Designing a minibinder for a sigma-70 region 2 domain

The target is a bacterial RNA polymerase sigma-70 region 2 domain-containing protein, and the sequence used may be just one domain of it.

Target sequence: MKNHYIDNKRFEEIILLYQQDPKTYEEDLVSLFDLLITNIIDSFRFKVDPDDARQECFTLVLKTVKNFKPRKGTAFNYFTTIIVNNLKLLYTREKKYNKKIENYIERKKDDFI

Starting binder, 92 residues: SQEELEKELIELVENLISHINFSKNFRKGAIQDIEQKLGWVKDAIEEGDKEQEKEDAKDLKEYIKTAKRLIKMLEDKIELDKKEIEEVIEKL

The two are predicted to dock like this:
């Protein structure tokens, strides 16, 4: 099986331990975020560059992890939502850029008529 | 070749199982989160704290909206997986 299970209880435990002692728990946290990001990219099929997407999502979750508290809900759903929203934003930015390029090309065609 | 099609089918089925399991895990978390957030609304009502009730109800409403959207995206992906599997089966 490609997909590795993420136990939410362990995920939340590692997050809370990382918040208390980042140096000791950084490697465990990074491994869990990497697994989660990989699973989400595989599951949600956004049409974006997967290497750029992974890097941006990783940066985002590492900046955000200090904000997680159990009152936010399960860590699995909290970070899945953050990652999916970031991927949607990336897709929107790429789509806007591609439309600008298409409009420029159409203007150049009209210049030759 | 027949052997390449059989290998492709195995991989597609493993991917389908993976996506179903991800969707199940997200839905499990959504049920847990909704139950917890509903509990906070009920607590605010019992305490008579109208401002807290308003805030917690808004939070629950926004969570449900977001969870519904993500669940739909996951289910749409699973439908695509099924179609890919059907296409490979037609070639066997």
């Amino acid at each position: 099986m490609k997909n590795h299970y993420i136990d939410n209880k362990r995920f939340e435990e590692i997050i809370l331990l990382y918040q208390q002692d980042p140096k000791t728990y950084e490697e465990d946290l990074v491994s869990l975020f990497d697994l989660l990001i990989t699973n989400i990219i595989d599951s949600f099929r956004f049409k974006v560059d997967p290497d750029d997407a992974r890097q941006e999502c990783f940066t985002l979750v590492l900046k955000t992890v200090k904000n997680f508290k159990p009152r936010k809900g399960t860590a699995f759903n909290y970070f899945t939502t953050i990652i999916v929203n970031n991927l949607k934003l990336l897709y929107t930015r790429e789509k806007k850029y591609n439309k600008k390029i298409e409009n420029y090309i159409e203007r150049k065609k009209d210049d030759f008529i | 070749s027949q052997e390449e099609l059989e290998k492709e089918l195995i991989e597609l089925v493993e991917n389908l199982i993976s996506h179903i399991n991800f969707s199940k895990n997200f839905r499990k978390g959504a049920i847990q989160d909704i139950e917890q957030k509903l509990g906070w609304v009920k607590d605010a009502i019992e305490e008579g704290d109208k401002e807290q009730e308003k805030e917690d109800a808004k939070d629950l409403k926004e969570y449900i909206k977001t969870a519904k959207r993500l669940i739909k995206m996951l289910e749409d992906k699973i439908e695509l997986d099924k179609k890919e599997i059907e296409e490979v089966i037609e070639k066997l």

The target's site combines helical residues, including the hydrophobic L36, I40, F44, F76 and V84, with loop residues such as R45, G73 and T74. Positive charges sit at R45, R71 and K88. Every structure and binding effect described here is a computed prediction, not a measurement. Each round alters the incumbent, meaning the leading design at that moment, and is compared with it.

Q: How does F26→Y alter the binder's predicted interaction with the target?

A: It leaves it essentially unaltered, and the incumbent stays. On the binder's first helix, either ring lies against target F76, N77 and T80, while the backbone hydrogen-bonds to N77. Tyrosine's extra hydroxyl finds no evident partner.

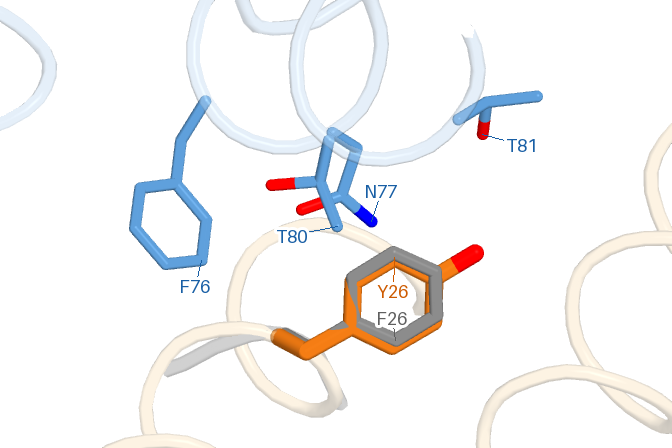
Binder F26→Y, with the old side chain gray, the new one orange and target F76, N77, T80 and T81 blue. Throughout, dashed lines are the polar contacts of just the one model drawn; the discussion ignores those that don't recur across predictions.

Q: Is N25→A favourable or unfavourable for predicted binding?

A: Unfavourable, so N25 is kept. Asparagine and alanine both touch target F76 from the first helix, so the contacts do not explain the decline. The smaller side chain may simply cover less of the ring.

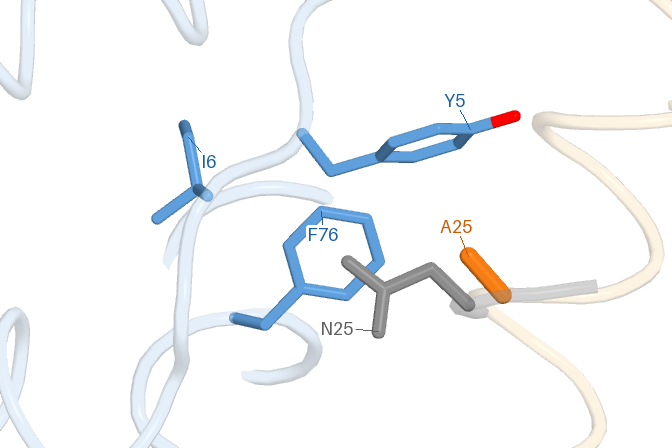
Binder N25→A beside target Y5, I6 and F76.

Q: Does W40→Y disrupt the modelled association?

A: No, it promotes it, and this variant becomes the incumbent. Both rings rest against target R71 from the first helix, and aromatic faces generally suit arginine's flat, charged end. Binder Q36 also gains a hydrogen bond to the backbone of target P70, suggesting that the smaller ring lets this stretch settle more snugly.

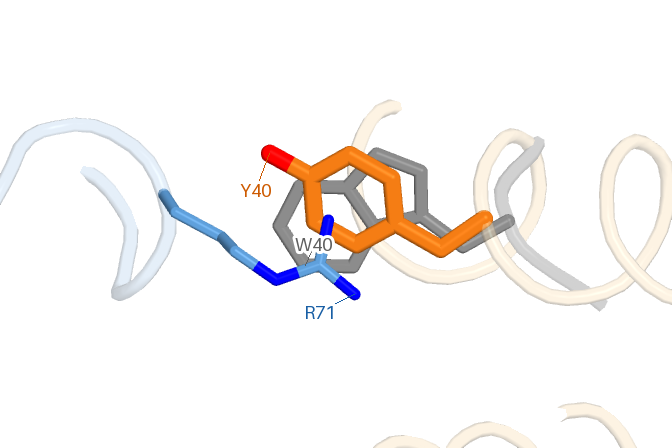
Binder W40→Y next to target R71.

Q: With Y40 in place, does F26→Y tend to improve or spoil predicted binding?

A: It seems to do neither, and F26 remains. Tyrosine keeps the backbone hydrogen bond to target N77 and the contacts with N77 and T80. It loses touch with F76, at no apparent cost.

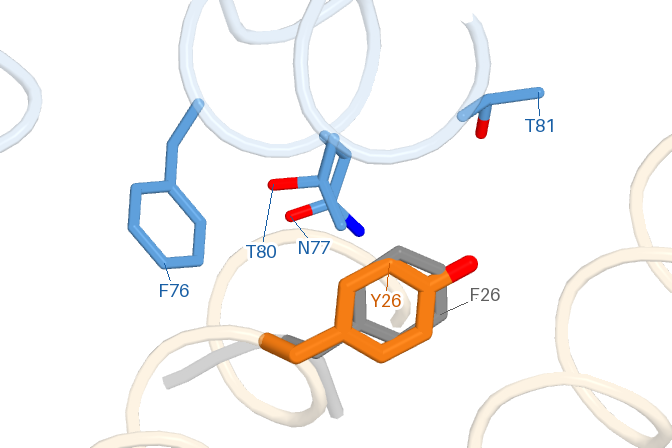
Binder F26→Y among target F76, N77, T80 and T81.

Q: Do G29→N and K77→A together strengthen or weaken the predicted complex?

A: They strengthen it, and both pass into the new incumbent. On the first helix, glycine only grazes target T74 and N77, whereas asparagine reaches across to lie against T74 and F76. On the second helix, alanine gives up lysine's hydrogen bond to the target F44 backbone but nestles against F44 and R45. Binder L74 now meets target S43, and binder L80 meets R45.

Filling a gap and removing a positive charge near an arginine are both plausible benefits, but neither substitution can be credited alone.

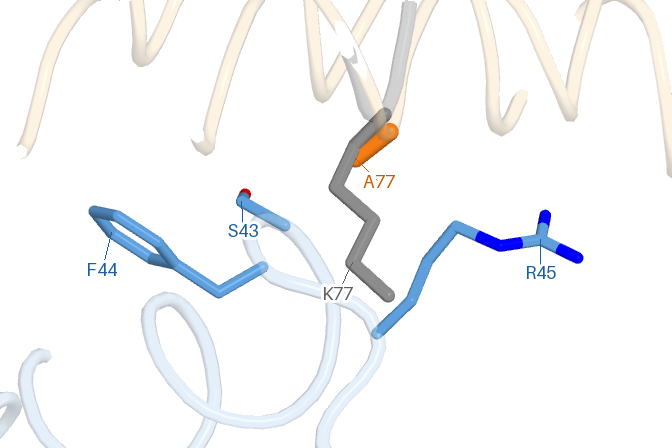
Binder K77→A beside target S43, F44 and R45.

Q: How do D33→K and L80→K alter the predicted interaction?

A: They diminish it greatly and are discarded. In the incumbent, D33 on the first helix sits against target G73 and T74, hydrogen-bonding to T74 and its backbone, while L80 on the second helix leans on target R45. The variant cannot be placed reliably, so its contacts are unknown. Lysine cannot accept hydrogen bonds as aspartate does, and at position 80 it may repel R45. Either could be responsible.

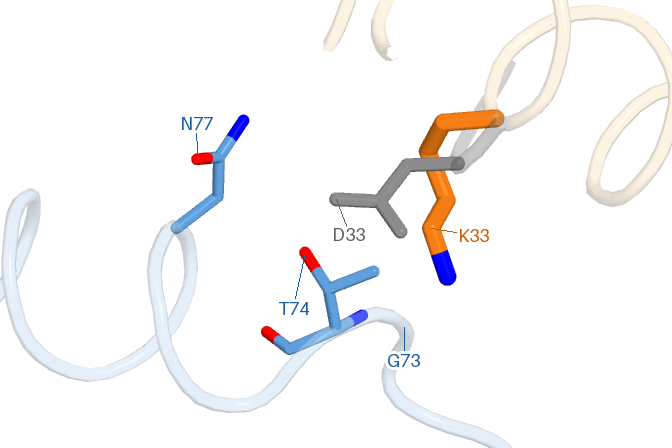
Binder D33→K near target G73, T74 and N77, with the variant overlaid on the earlier design's pose.

Q: Now that the binder has N29 and A77, is F26→Y favourable or unfavourable for predicted binding?

A: Neither; it looks neutral and is not adopted. Tyrosine reproduces phenylalanine's contacts with target F76, N77 and T80, while the contact with target T81 shifts from binder L70 to T66. The hydroxyl again appears to add nothing.

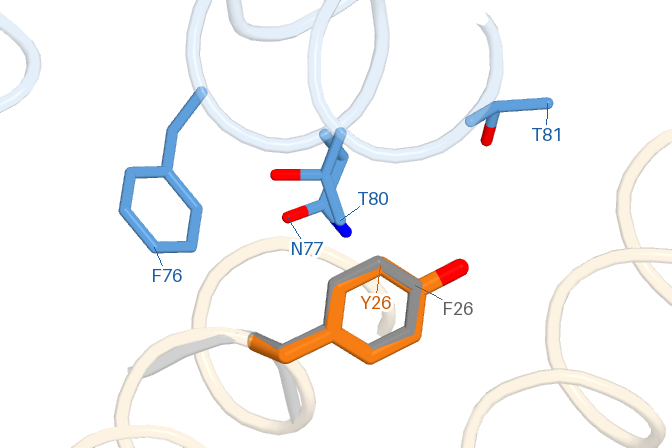
Binder F26→Y with target F76, N77, T80 and T81.

Q: Does L70→F disrupt the modelled association?

A: No, association is about the same, and L70 stays. Either hydrophobic side chain reaches from the second helix to target F44, T80, T81 and V84. With the bulkier ring, binder N25 gains a hydrogen bond to the target I6 backbone. However, binder F22 loses contact with T80, F26 loses F76, and D56 loses its salt bridge to R71. These shifts may offset one another.

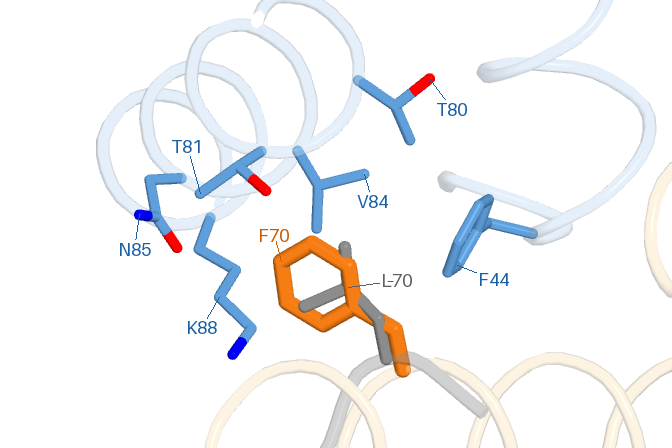
Binder L70→F facing target F44, T80, T81 and V84.

Q: Does N29→H tend to improve or spoil predicted binding?

A: Apparently neither, so N29 is retained. Histidine preserves the contacts with target T74 and F76 and also reaches N8. Both side chains have flat, polar ends, which may make them interchangeable here.

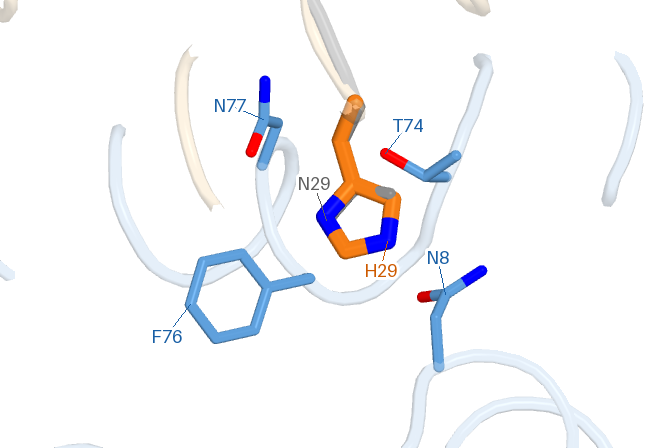
Binder N29→H near target N8, T74, F76 and N77.

Q: Do N29→V and L74→A together strengthen or weaken the predicted complex?

A: They weaken it severely, and neither is kept. Valine still touches target T74 but exchanges F76 for N77. On the second helix, alanine retains target F44 but loses leucine's contact with S43. Binder Q32 also parts from T74 and L70 from F44, though T66 gains T81.

Valine's branched shape may fit poorly, or alanine may leave a hollow beside F44. The pairing leaves the cause open.

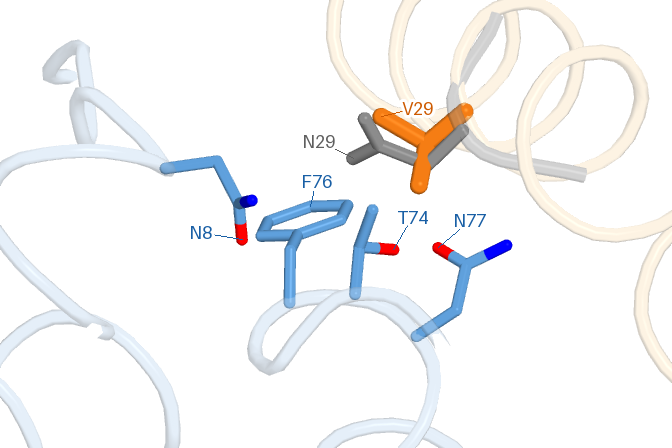
Binder N29→V near target N8, T74, F76 and N77.

Q: How does A77→S alter the predicted interaction?

A: It changes little, and A77 stays. Serine loses alanine's contact with target F44, remains against R45, and hydrogen-bonds to the S43 backbone, while its own backbone bonds to R45. Such bonds often just replace bonds to water, which may explain the lack of gain.

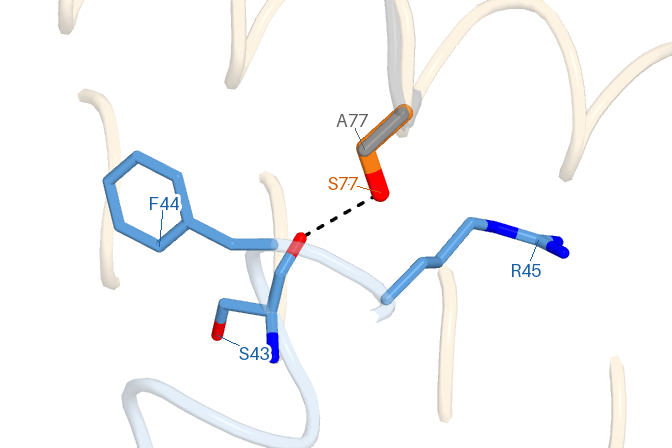
Binder A77→S beside target S43, F44 and R45.

Q: Is A77→G favourable or unfavourable for predicted binding?

A: It looks neutral, and the incumbent stands. Glycine only brushes target S43 and R45, giving up alanine's closer fit against F44 and R45. Since alanine, serine and glycine fare alike, those particular contacts seem to contribute little.

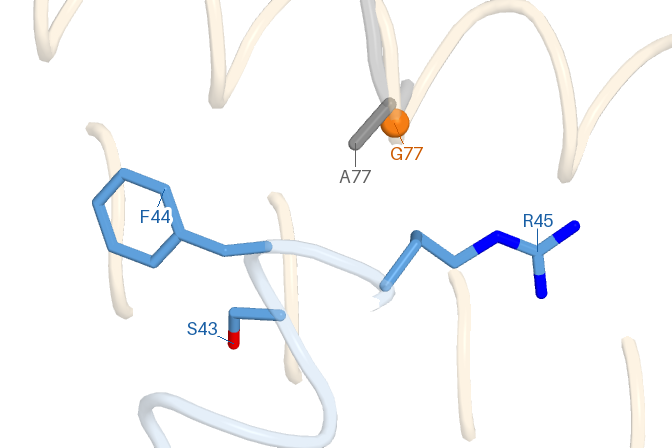
Binder A77→G beside target S43, F44 and R45.

Q: Do F22→L and F26→W disrupt the modelled association?

A: Yes, badly, and both are dropped. From the first helix, F22 fits among target L36, N39, I40, S43, F44, F76 and T80, whereas leucine touches only F76. Tryptophan keeps the contacts that F26 makes. Binder H19 also loses its contact and a hydrogen bond with target D42, and N29 loses F76.

An underfilled pocket at position 22 is the likelier cause, although the larger tryptophan could also be pushing the helix away.

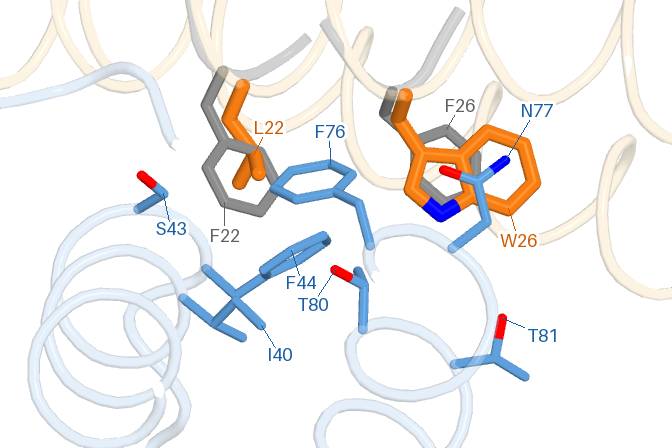
Binder F22→L and F26→W against target I40, S43, F44, F76, N77 and T80.

Q: Does L74→K tend to improve or spoil predicted binding?

A: It seems to do neither, and L74 remains. Lysine still lies along target F44, probably using its hydrocarbon stem, and hydrogen-bonds to S43 and its backbone. Binder N25 and N29 gain hydrogen bonds to target N8, and N29 also bonds to N77. Against that, binder H19 loosens from D42 and F22 from S43, so the changes may balance.

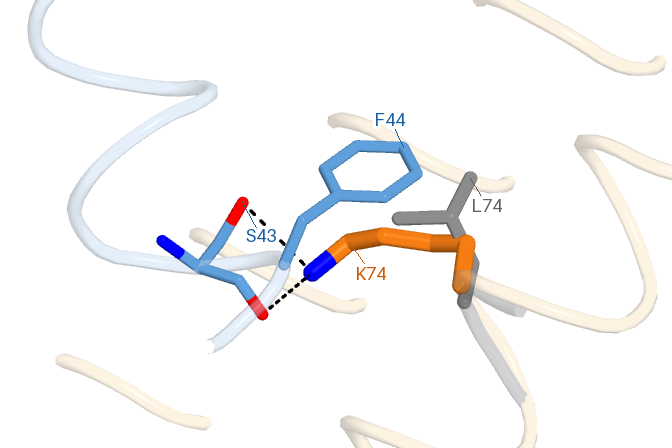
Binder L74→K next to target S43 and F44.

Q: Do Q36→G and Q52→F together strengthen or weaken the predicted complex?

A: They do neither and are not carried forward. Glycine removes Q36's hydrogen bond to the target P70 backbone. On the second helix, Q52 only skims target R71, and phenylalanine finds no lasting contact. Binder T66 picks up target T81. The Q36 bond therefore looks dispensable, which casts doubt on it as the reason W40→Y helps.

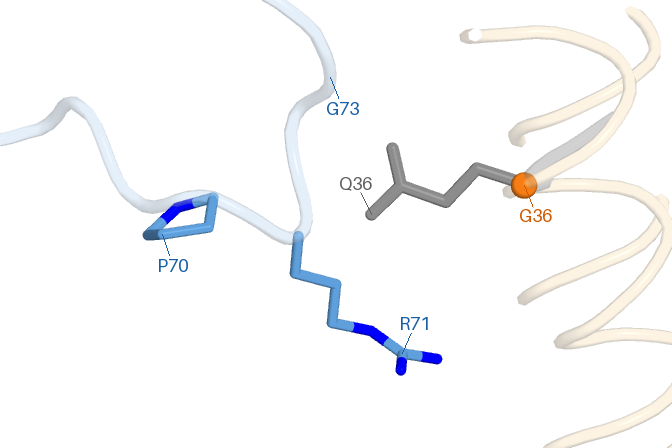
Binder Q36→G near target P70, R71 and G73.

Q: How do F26→R and D56→E alter the predicted interaction?

A: They diminish it sharply, so the incumbent stays. F26 had its ring against target F76, N77 and T80, and D56 on the second helix had a salt bridge to target R71. No trustworthy arrangement emerges for the variant. Glutamate preserves the charge, whereas arginine brings a charge to a partly hydrophobic surface. That makes F26→R the stronger suspect, though it is not tested alone.

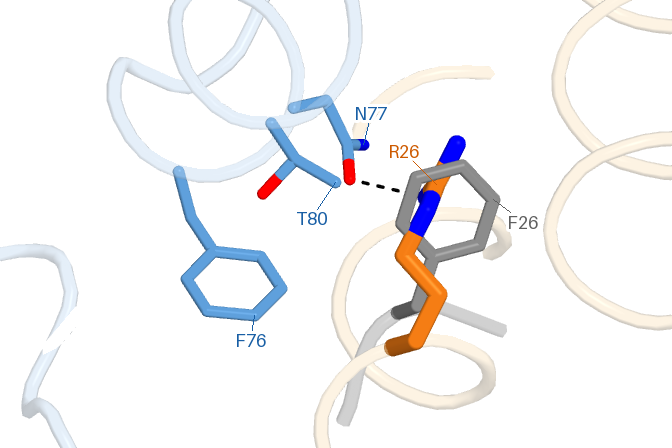
Binder F26→R facing target F76, N77 and T80.

The best design overall carries G29→N, W40→Y and K77→A. It is predicted to bind far better than the starting binder, and its interface is modelled with confidence.

Final binder: SQEELEKELIELVENLISHINFSKNFRKNAIQDIEQKLGYVKDAIEEGDKEQEKEDAKDLKEYIKTAKRLIKMLEDAIELDKKEIEEVIEKL

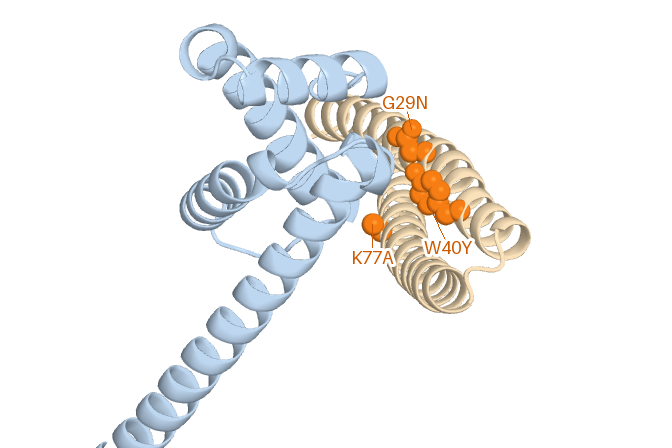
The whole final complex, with the target pale blue, the binder pale orange and the side chains that differ from the start as orange spheres.

The predictions favour an aromatic centre on the binder's first helix: F22 in the pocket lined by target L36, I40, F44 and F76, and phenylalanine or tyrosine at 26. Nearby, they prefer asparagine to alanine at 25 and accept asparagine or histidine at 29. At 40 they prefer tyrosine to tryptophan; in the final model it rests against target R71 and hydrogen-bonds to its backbone.

On the second helix, they favour covering target F44 with leucine or phenylalanine at 70 and a long side chain, leucine or lysine, at 74. Alanine, serine or glycine suits position 77 beside target R45.

Polar contacts surround this centre, though none is tested by a single substitution. Binder H19 bonds to target D42, D33 to T74, Y63 to N77 and R69 to N85. Binder D56 pairs with target R71, and D81 and E84 with R45.

The predictions argue against N25→A and against the pairs D33→K with L80→K, N29→V with L74→A, F22→L with F26→W, and F26→R with D56→E. Read cautiously, they favour keeping the centre filled and keeping new positive charge away from target F76, T74 and R45.